# Nanobody design against DecR

The target is DecR, a bacterial DNA-binding transcriptional activator.

Target sequence: MITDKIDKAILSVVQRDGRVTNQSLAEQVNLSTAPCWRRLSKLENRGVVDRYVALLNREHVGLSVMVYIHVSLNDHNANTVEVFDRFVEQSTNILECYSVSGEYDYLLRVVAVDVNALEFFLMKKLLKLEPVRSANTSFVLKQKKYSTALPI

The site on DecR combines a helical stretch, including V115, E119, L122, M123 and L127, with a strand running from R133 to F139 and the loop residue L141. The binder is a 125-residue nanobody, numbered sequentially rather than by an antibody scheme.

Starting design: QVQLVESGGGVVQPGRSLRLSCAASGSTLPLYIMGWYRQAPGKQRELVASIYISSGATNYADSVKGRFTISRDNSKNTMYLQMNSLKPEDTAVYYCYAMFIRIEGGIVVQMAFYWGQGTQVTVSS

Computed backbone of the complex, before any changes:
């Protein structure tokens, strides 16, 4: 658990601006550059900062369709789960996969260039998996909020 | 919840016929496509036949063209597969599938896909 106020301030800046310079970060948290660098490096080495990536605008790269898919499997034995997990890992169009409680077994977030590409994914990829019993797809009409910043 | 119930499978001699049926229930979304896949032991599941509900357009695997006919009854939610001139290589578990779609304002807003439980067809002398 992170309880240090200066470490929280560093993380707050970095999770919103991964390109922040060490000098700018130090100024924002009222440290000199060396102690700031050491604190950030320690947090990185401990895995508190998971990784640095750019977030792309999916529509600008031509991925205009985004859907959530609820998936049910025929059964939940280890082989069935392994087959499904491998498919998810190999599918670049699947951005997120969650094992969920309730009526369905998994929730997927999937992107595609258009509805035809999504239909191909459903019919030729997901449908072809032996363990899949059903897939219920909800189209995202408007993304009203998306944030990667954790409330720390 | 949507259910697909297959029936009509069995054991038959080569050259004979079977008629599979699949009834869809649990009405949630408009039915868009129904069809059949099959899976023989040690093989991948393959498309056998499909039918688009609105247009009536059909699609068949090359291995069954001229022998199998997919059709619907007057009801919108029951589908049949007439399998004539059956061969040992037609032996498989046959799975019904259905895709449902909802359109609002001319835009697709939901798609749902379901498999049936499967029915065994065995062709042997």
């Amino acid at each position: 658990m992170i309880t240090d106020k200066i470490d929280k301030a560093i993380l707050s800046v970095v999770q919103r601006d991964g390109r922040v310079t060490n000098q700018s970060l130090a100024e924002q948290v009222n440290l000199s550059t060396a102690p700031c660098w050491r604190r950030l490096s320690k947090l990185e080495n401990r895995g508190v900062v998971d990784r640095y990536v750019a977030l792309l605008n999916r529509e600008h790269v031509g991925l205009s369709v985004m859907v959530y898919i609820h998936v049910s499997l025929n059964d939940h034995n280890a082989n069935t789960v392994e087959v499904f997990d491998r498919f998810v890992e190999q599918s670049t169009n699947i951005l997120e996969c969650y094992s969920v409680s309730g009526e369905y077994d998994y929730l997927l977030r999937v992107v595609a260039v258009d509805v035809n590409a999504l239909e191909f994914f459903l019919m030729k990829k997901l449908l072809k998996l032996e363990p899949v019993r059903s897939a219920n797809t909800s189209f995202v009409l408007k993304q009203k909020k998306y944030s990667t910043a954790l409330p720390i | 919840q949507v259910q697909l119930v297959e029936s009509g499978g069995g054991v038959v001699q080569p050259g004979r016929s079977l008629r599979l049926s699949c009834a869809a229930s649990g009405s949630t979304l408009p039915l868009y496509i129904m069809g059949w896949y099959r899976q023989a032991p040690g093989k991948q599941r393959e498309l056998v036949a499909s039918i688009y509900i609105s247009s009536g357009a059909t699609n068949y695997a090359d291995s069954v063209k001229g022998r199998f006919t997919i059709s619907r009854d007057n009801s919108k939610n029951t589908m049949y597969l007439q399998m004539n001139s059956l061969k040992p290589e037609d032996t498989a578990v046959y799975y019904c599938y259905a895709m449902f779609i909802r359109i609002e304002g001319g835009i697709v807003v939901q798609m749902a896909f379901y498999w049936g439980q499967g029915t065994q067809v065995t062709v042997s002398s």

The nanobody's CDR3 pairs with the target strand through backbone hydrogen bonds. Every complex here is modeled and every outcome computed, not measured. Each trial is compared with the working design, the best one so far, and mutations always refer to the binder.

## V109I

Introducing V109I leaves predicted affinity about the same. In CDR3, V109 makes a backbone hydrogen bond with target F139 and packs against L141. The isoleucine variant has no reliable pose, so its contacts are unknown, and the mutation is not kept.

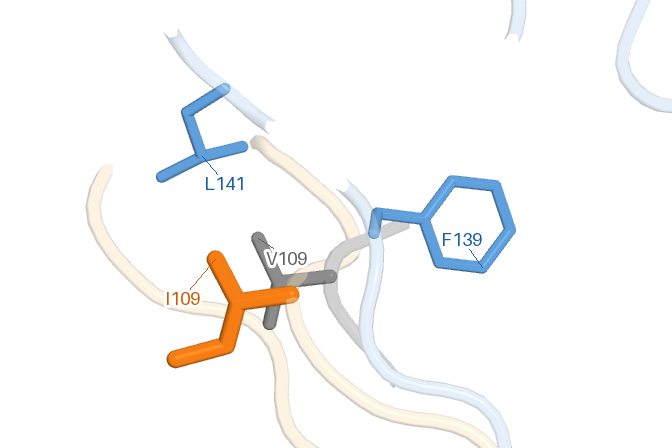
V109I beside target F139 and L141, with the old side chain gray, the new one orange and target residues blue. Dashes in these pictures mark polar contacts in a single prediction; the text goes by what most predictions agree on, which may be fewer bonds.

## V109R

The computed outcome of V109R is a complex of similar stability. Arginine still reaches target L141, perhaps with its aliphatic stem, but the backbone bond to F139 disappears, as does the contact of binder M99 with target M123. The working design stays.

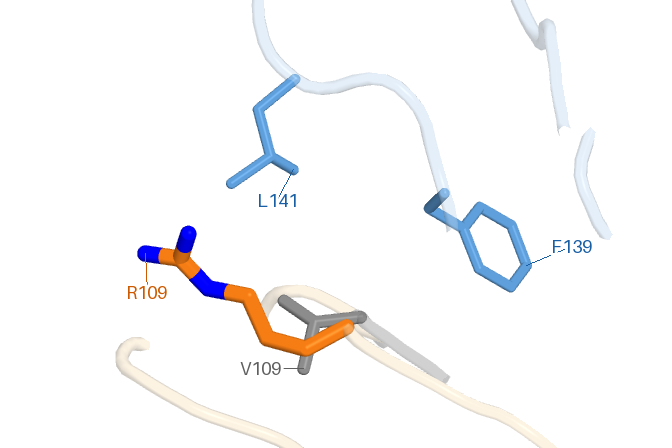
V109R beside target F139 and L141.

## Y32K and V109I

Together, Y32K and V109I are predicted to enhance binding, and both are carried forward. I109 keeps valine's contacts, while CDR1 position 32 has no steady contact before or after. Binder F113 gains target L122, but M99 loses M123 and W115 loses a hydrogen bond to the V132 backbone. Since V109I alone was neutral, the gain may come from K32 or the combination; the contacts do not settle it.

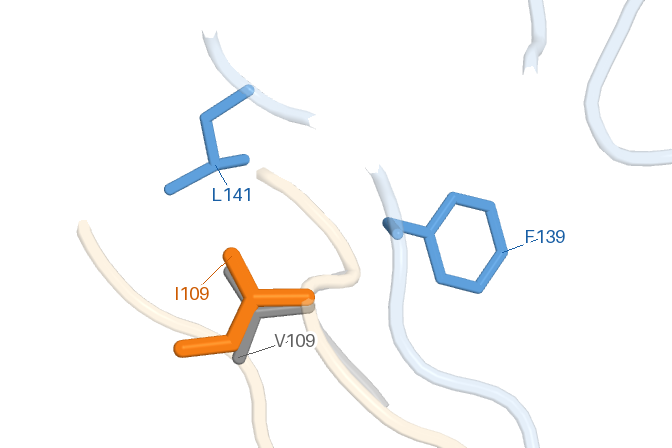
V109I beside target F139 and L141.

## V108D and M111A

The bottom line on V108D with M111A is far poorer predicted binding. Both original CDR3 side chains pack against target F139, and the variant cannot be placed with confidence. Adding a charge and trimming methionine could each spoil this nonpolar contact, so neither takes the blame alone.

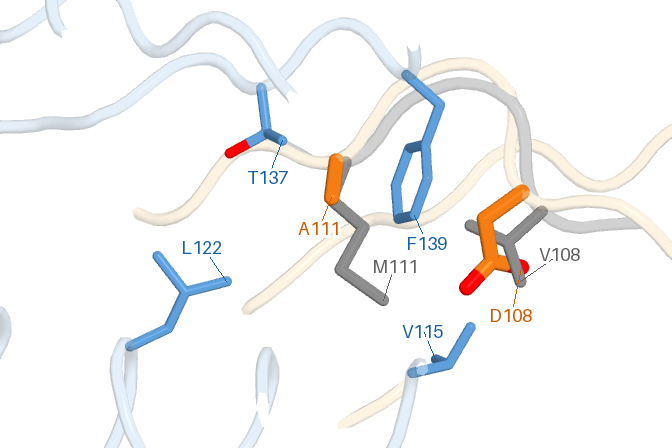
V108D and M111A with target V115, L122, T137 and F139.

## M99Y

Introducing M99Y greatly increases predicted affinity. In the working design, CDR3 residue M99 has no steady contact. Tyrosine packs against target E119 and M123 and hydrogen-bonds to E119, so a ring tipped with a hydroxyl seems well suited to this partly polar helix surface. Binder V108 also gains target V115, and M111 gains L122. Y99 joins the working design.

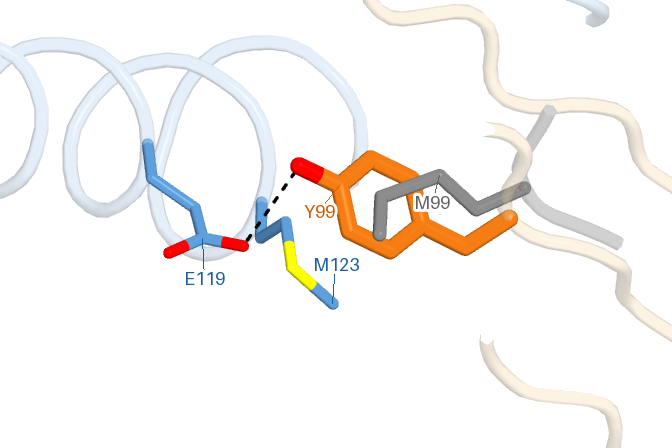
M99Y with target E119 and M123.

## A112M

A112M destabilizes the modeled complex and is dropped. Methionine rests against target N136 just as alanine does, so the longer side chain finds no new partner. Extra bulk may be awkward beside the paired strands.

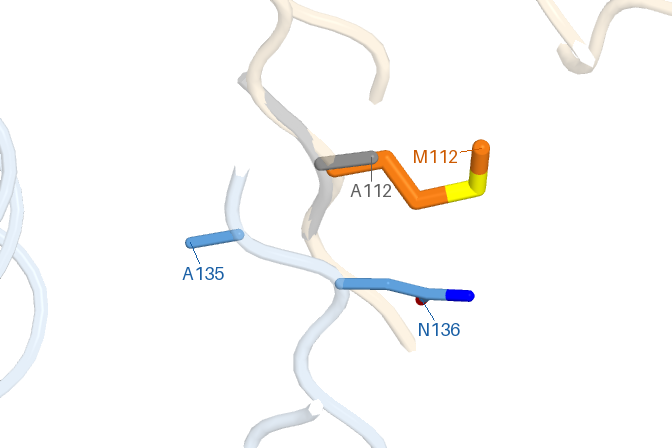
A112M with target A135 and N136.

## F113L

For F113L, the prediction is sharply reduced binding. In CDR3, F113 packs against the target helix at L122 and L127, and its backbone bonds to A135. Leucine keeps these contacts and also touches M123, so the contacts alone do not explain the loss. It may fill the space less well than a flat ring.

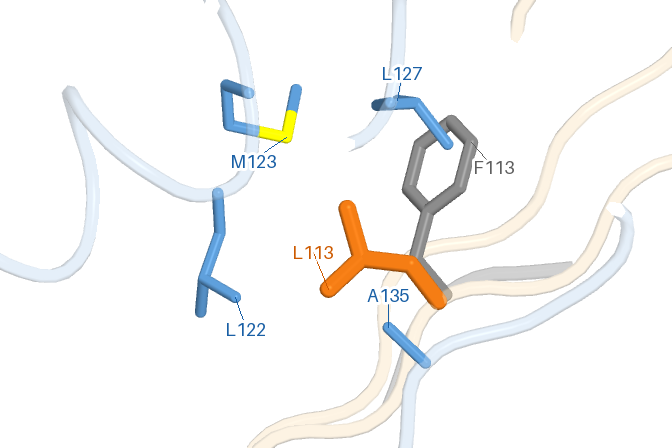
F113L with target L122, M123, L127 and A135.

## Q110Y and F113L

Q110Y with F113L gives much poorer predicted binding and no dependable pose. Tyrosine replaces a CDR3 glutamine that hydrogen-bonds to target N136. Because F113L is already very costly alone, this says little about position 110.

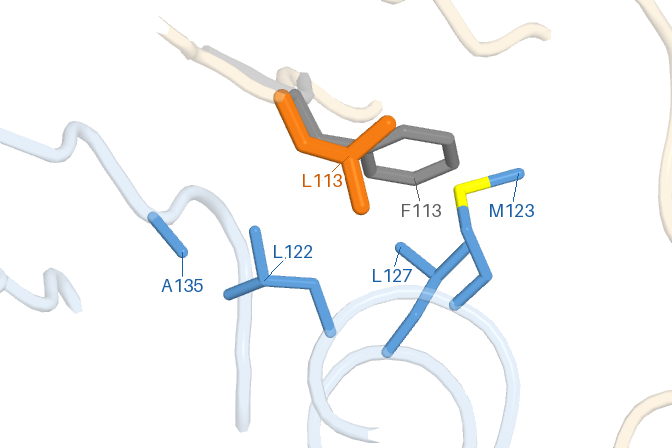
F113L with target L122, M123, L127 and A135.

## F113Y

Introducing F113Y greatly lowers predicted affinity. Tyrosine lies against target L122, M123 and L127 and keeps the backbone bond to A135, but binder Y99 stops packing on E119 and V108 loses V115. The hydroxyl probably fits badly in these nonpolar surroundings. With the leucine result, this suggests that both shape and polarity matter, and F113 stays.

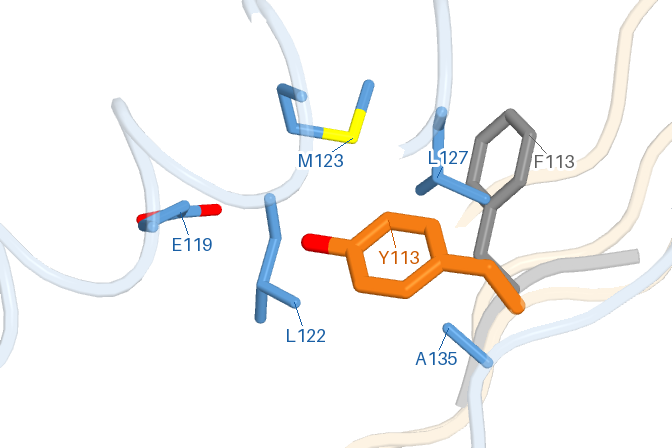
F113Y with target E119, L122, M123, L127 and A135.

## A112Y

The outcome of A112Y is a less stable modeled complex. Tyrosine touches target A135 as well as N136, yet the added contact brings no benefit. As with methionine, a large side chain appears unwelcome here, and alanine remains.

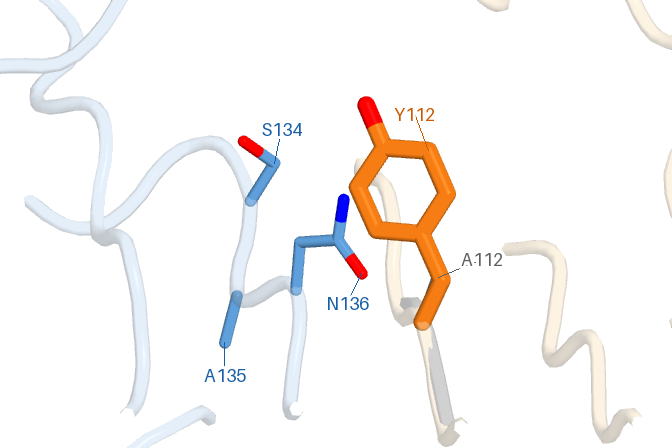
A112Y with target S134, A135 and N136.

## F100Y

F100Y is predicted to enhance binding and enters the working design. Neither residue at this CDR3 position touches the target steadily, so the contacts offer no explanation. An indirect effect on the loop's shape is possible.

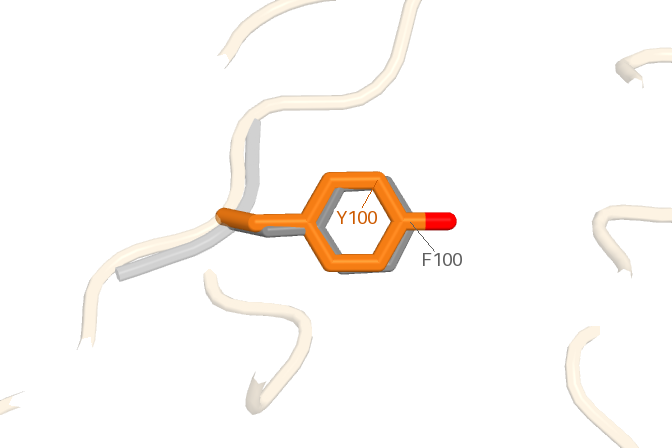
F100Y, with no target residue close enough to draw.

## A57S

A57S leaves predicted binding essentially unaffected. This CDR2 position makes no steady target contact as alanine or serine, so the new hydroxyl has no evident partner on DecR. It is not kept.

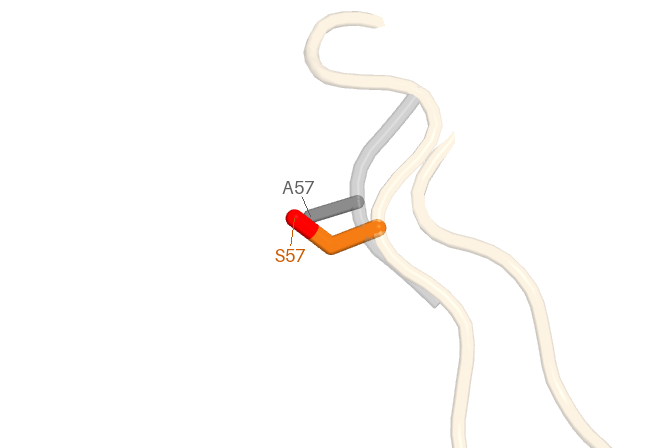
A57S, with no target residue close enough to draw.

## V108E and A112G

Introducing V108E with A112G greatly decreases predicted affinity, and the pose becomes uncertain. Binder V108 packs against target V115 and F139, and A112 against N136. Glutamate brings charge to a nonpolar patch, while glycine removes a methyl group and may loosen the strand. Either could be responsible.

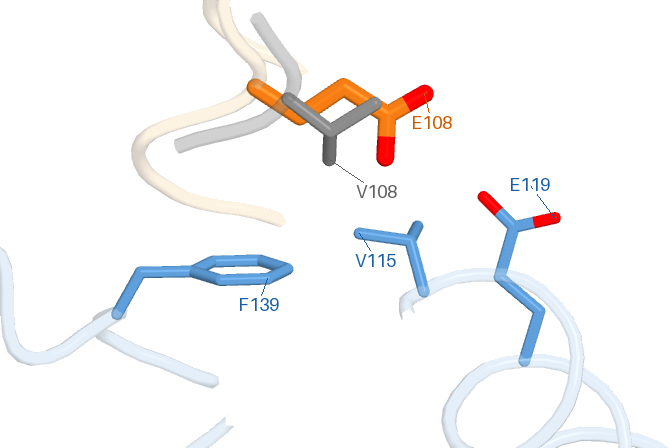
V108E with target V115, E119 and F139.

## Y99A and F113L

Y99A with F113L strongly destabilizes the modeled complex, leaving no trustworthy pose. Alanine cannot supply tyrosine's hydrogen bond to target E119. Leucine replaces a ring that by now nestles among target L122, M123, L126, L127, V132, S134 and A135. Given the cost of F113L alone, the share due to Y99A is unknown.

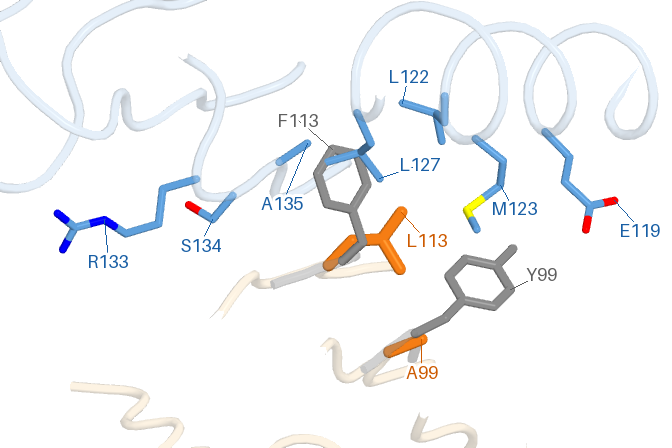
Y99A and F113L with target E119, L122, M123, L127, R133, S134 and A135.

## V108L

The prediction for V108L is much weaker binding. Leucine keeps valine's contact with target F139 but loses V115. Although binder I109 picks up L141, Y99 stops packing on E119 and M123, and M111 loses a hydrogen bond to T137. Being hydrophobic is apparently not enough: valine's compact, beta-branched shape may seat the loop better.

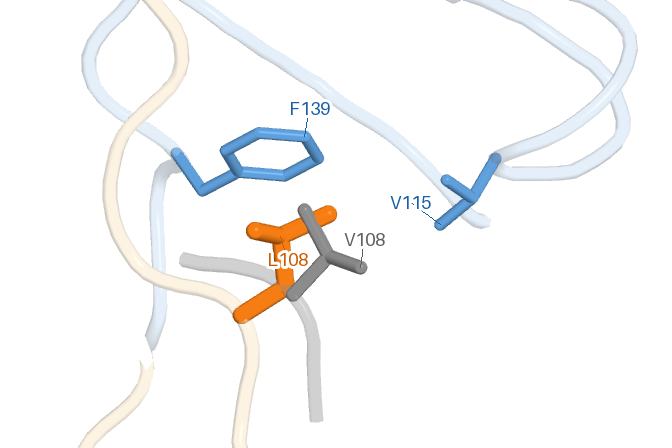
V108L with target V115 and F139.

## M111F

M111F gives far poorer predicted binding. Binder M111 packs against target E119, L122 and F139, and its backbone bonds to T137. Phenylalanine keeps all this and adds packing on V115, L118 and T137. However, binder Y99 stops packing on E119, F113 loses S134, and Y114 loses its hydrogen bond to N136. The rigid ring seems to displace its neighbors.

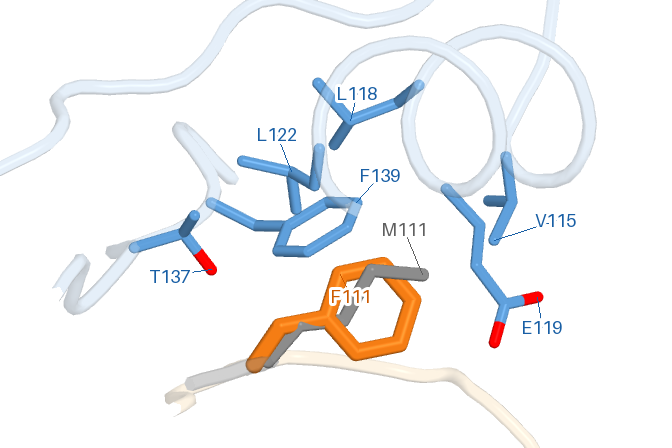
M111F with target V115, L118, E119, L122, T137 and F139.

## M111L

Introducing M111L decreases predicted affinity, though less than phenylalanine does. Leucine trades target E119 for L118 while retaining L122, F139 and the bonds to T137. Binder F113 loses L126, V132 and S134. Methionine's flexible, unbranched chain probably fits without disturbing that ring, and it stays.

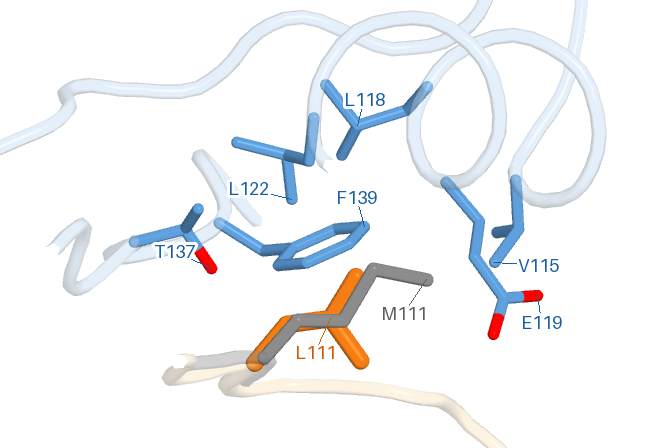
M111L with target V115, L118, E119, L122, T137 and F139.

## The overall best design

The best design carries Y32K, M99Y, F100Y and V109I. It has a confidently modeled interface and is predicted to bind far better than the starting nanobody.

Final design: QVQLVESGGGVVQPGRSLRLSCAASGSTLPLKIMGWYRQAPGKQRELVASIYISSGATNYADSVKGRFTISRDNSKNTMYLQMNSLKPEDTAVYYCYAYYIRIEGGIVIQMAFYWGQGTQVTVSS

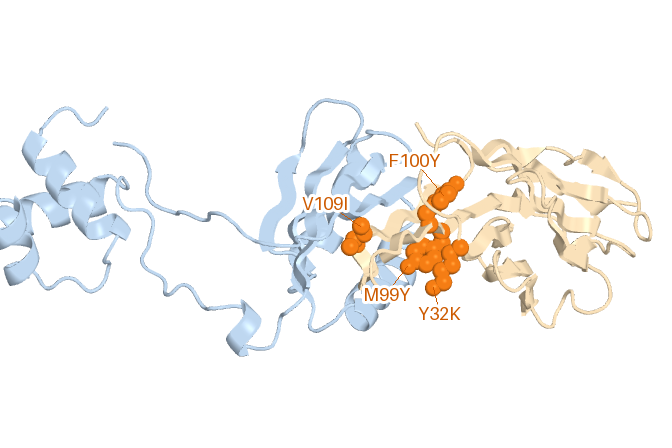
The final complex, with DecR pale blue, the binder pale orange and side chains that differ from the start as orange spheres.

## What DecR wants from a binder

The predictions favor an extended binder strand, with the backbones of I109, M111, F113 and W115 bonded to target F139, T137, A135 and R133. Along it, they favor compact valine at 108 against V115 and F139, flexible methionine at 111 against L122 and F139, small alanine at 112, and phenylalanine at 113 in the hollow between helix and strand. Tyrosine at 99, engaging E119 and M123, gives the largest predicted gain.

Binder Q110 and Y114 hydrogen-bond to target N136, and W115 packs against L127 and R133, but none is varied alone. Position 109 appears tolerant. Tyrosine at 100 is favored without steady contact, as is lysine at 32 when paired with I109.

The predictions argue against bulk at 112, leucine at 108, 111 or 113, phenylalanine at 111 and a hydroxyl on the ring at 113. Acidic residues at 108 are suspect, though tried only alongside other mutations. On this surface, extra contacts at one position are no reason to expect tighter binding, especially when neighbors lose theirs.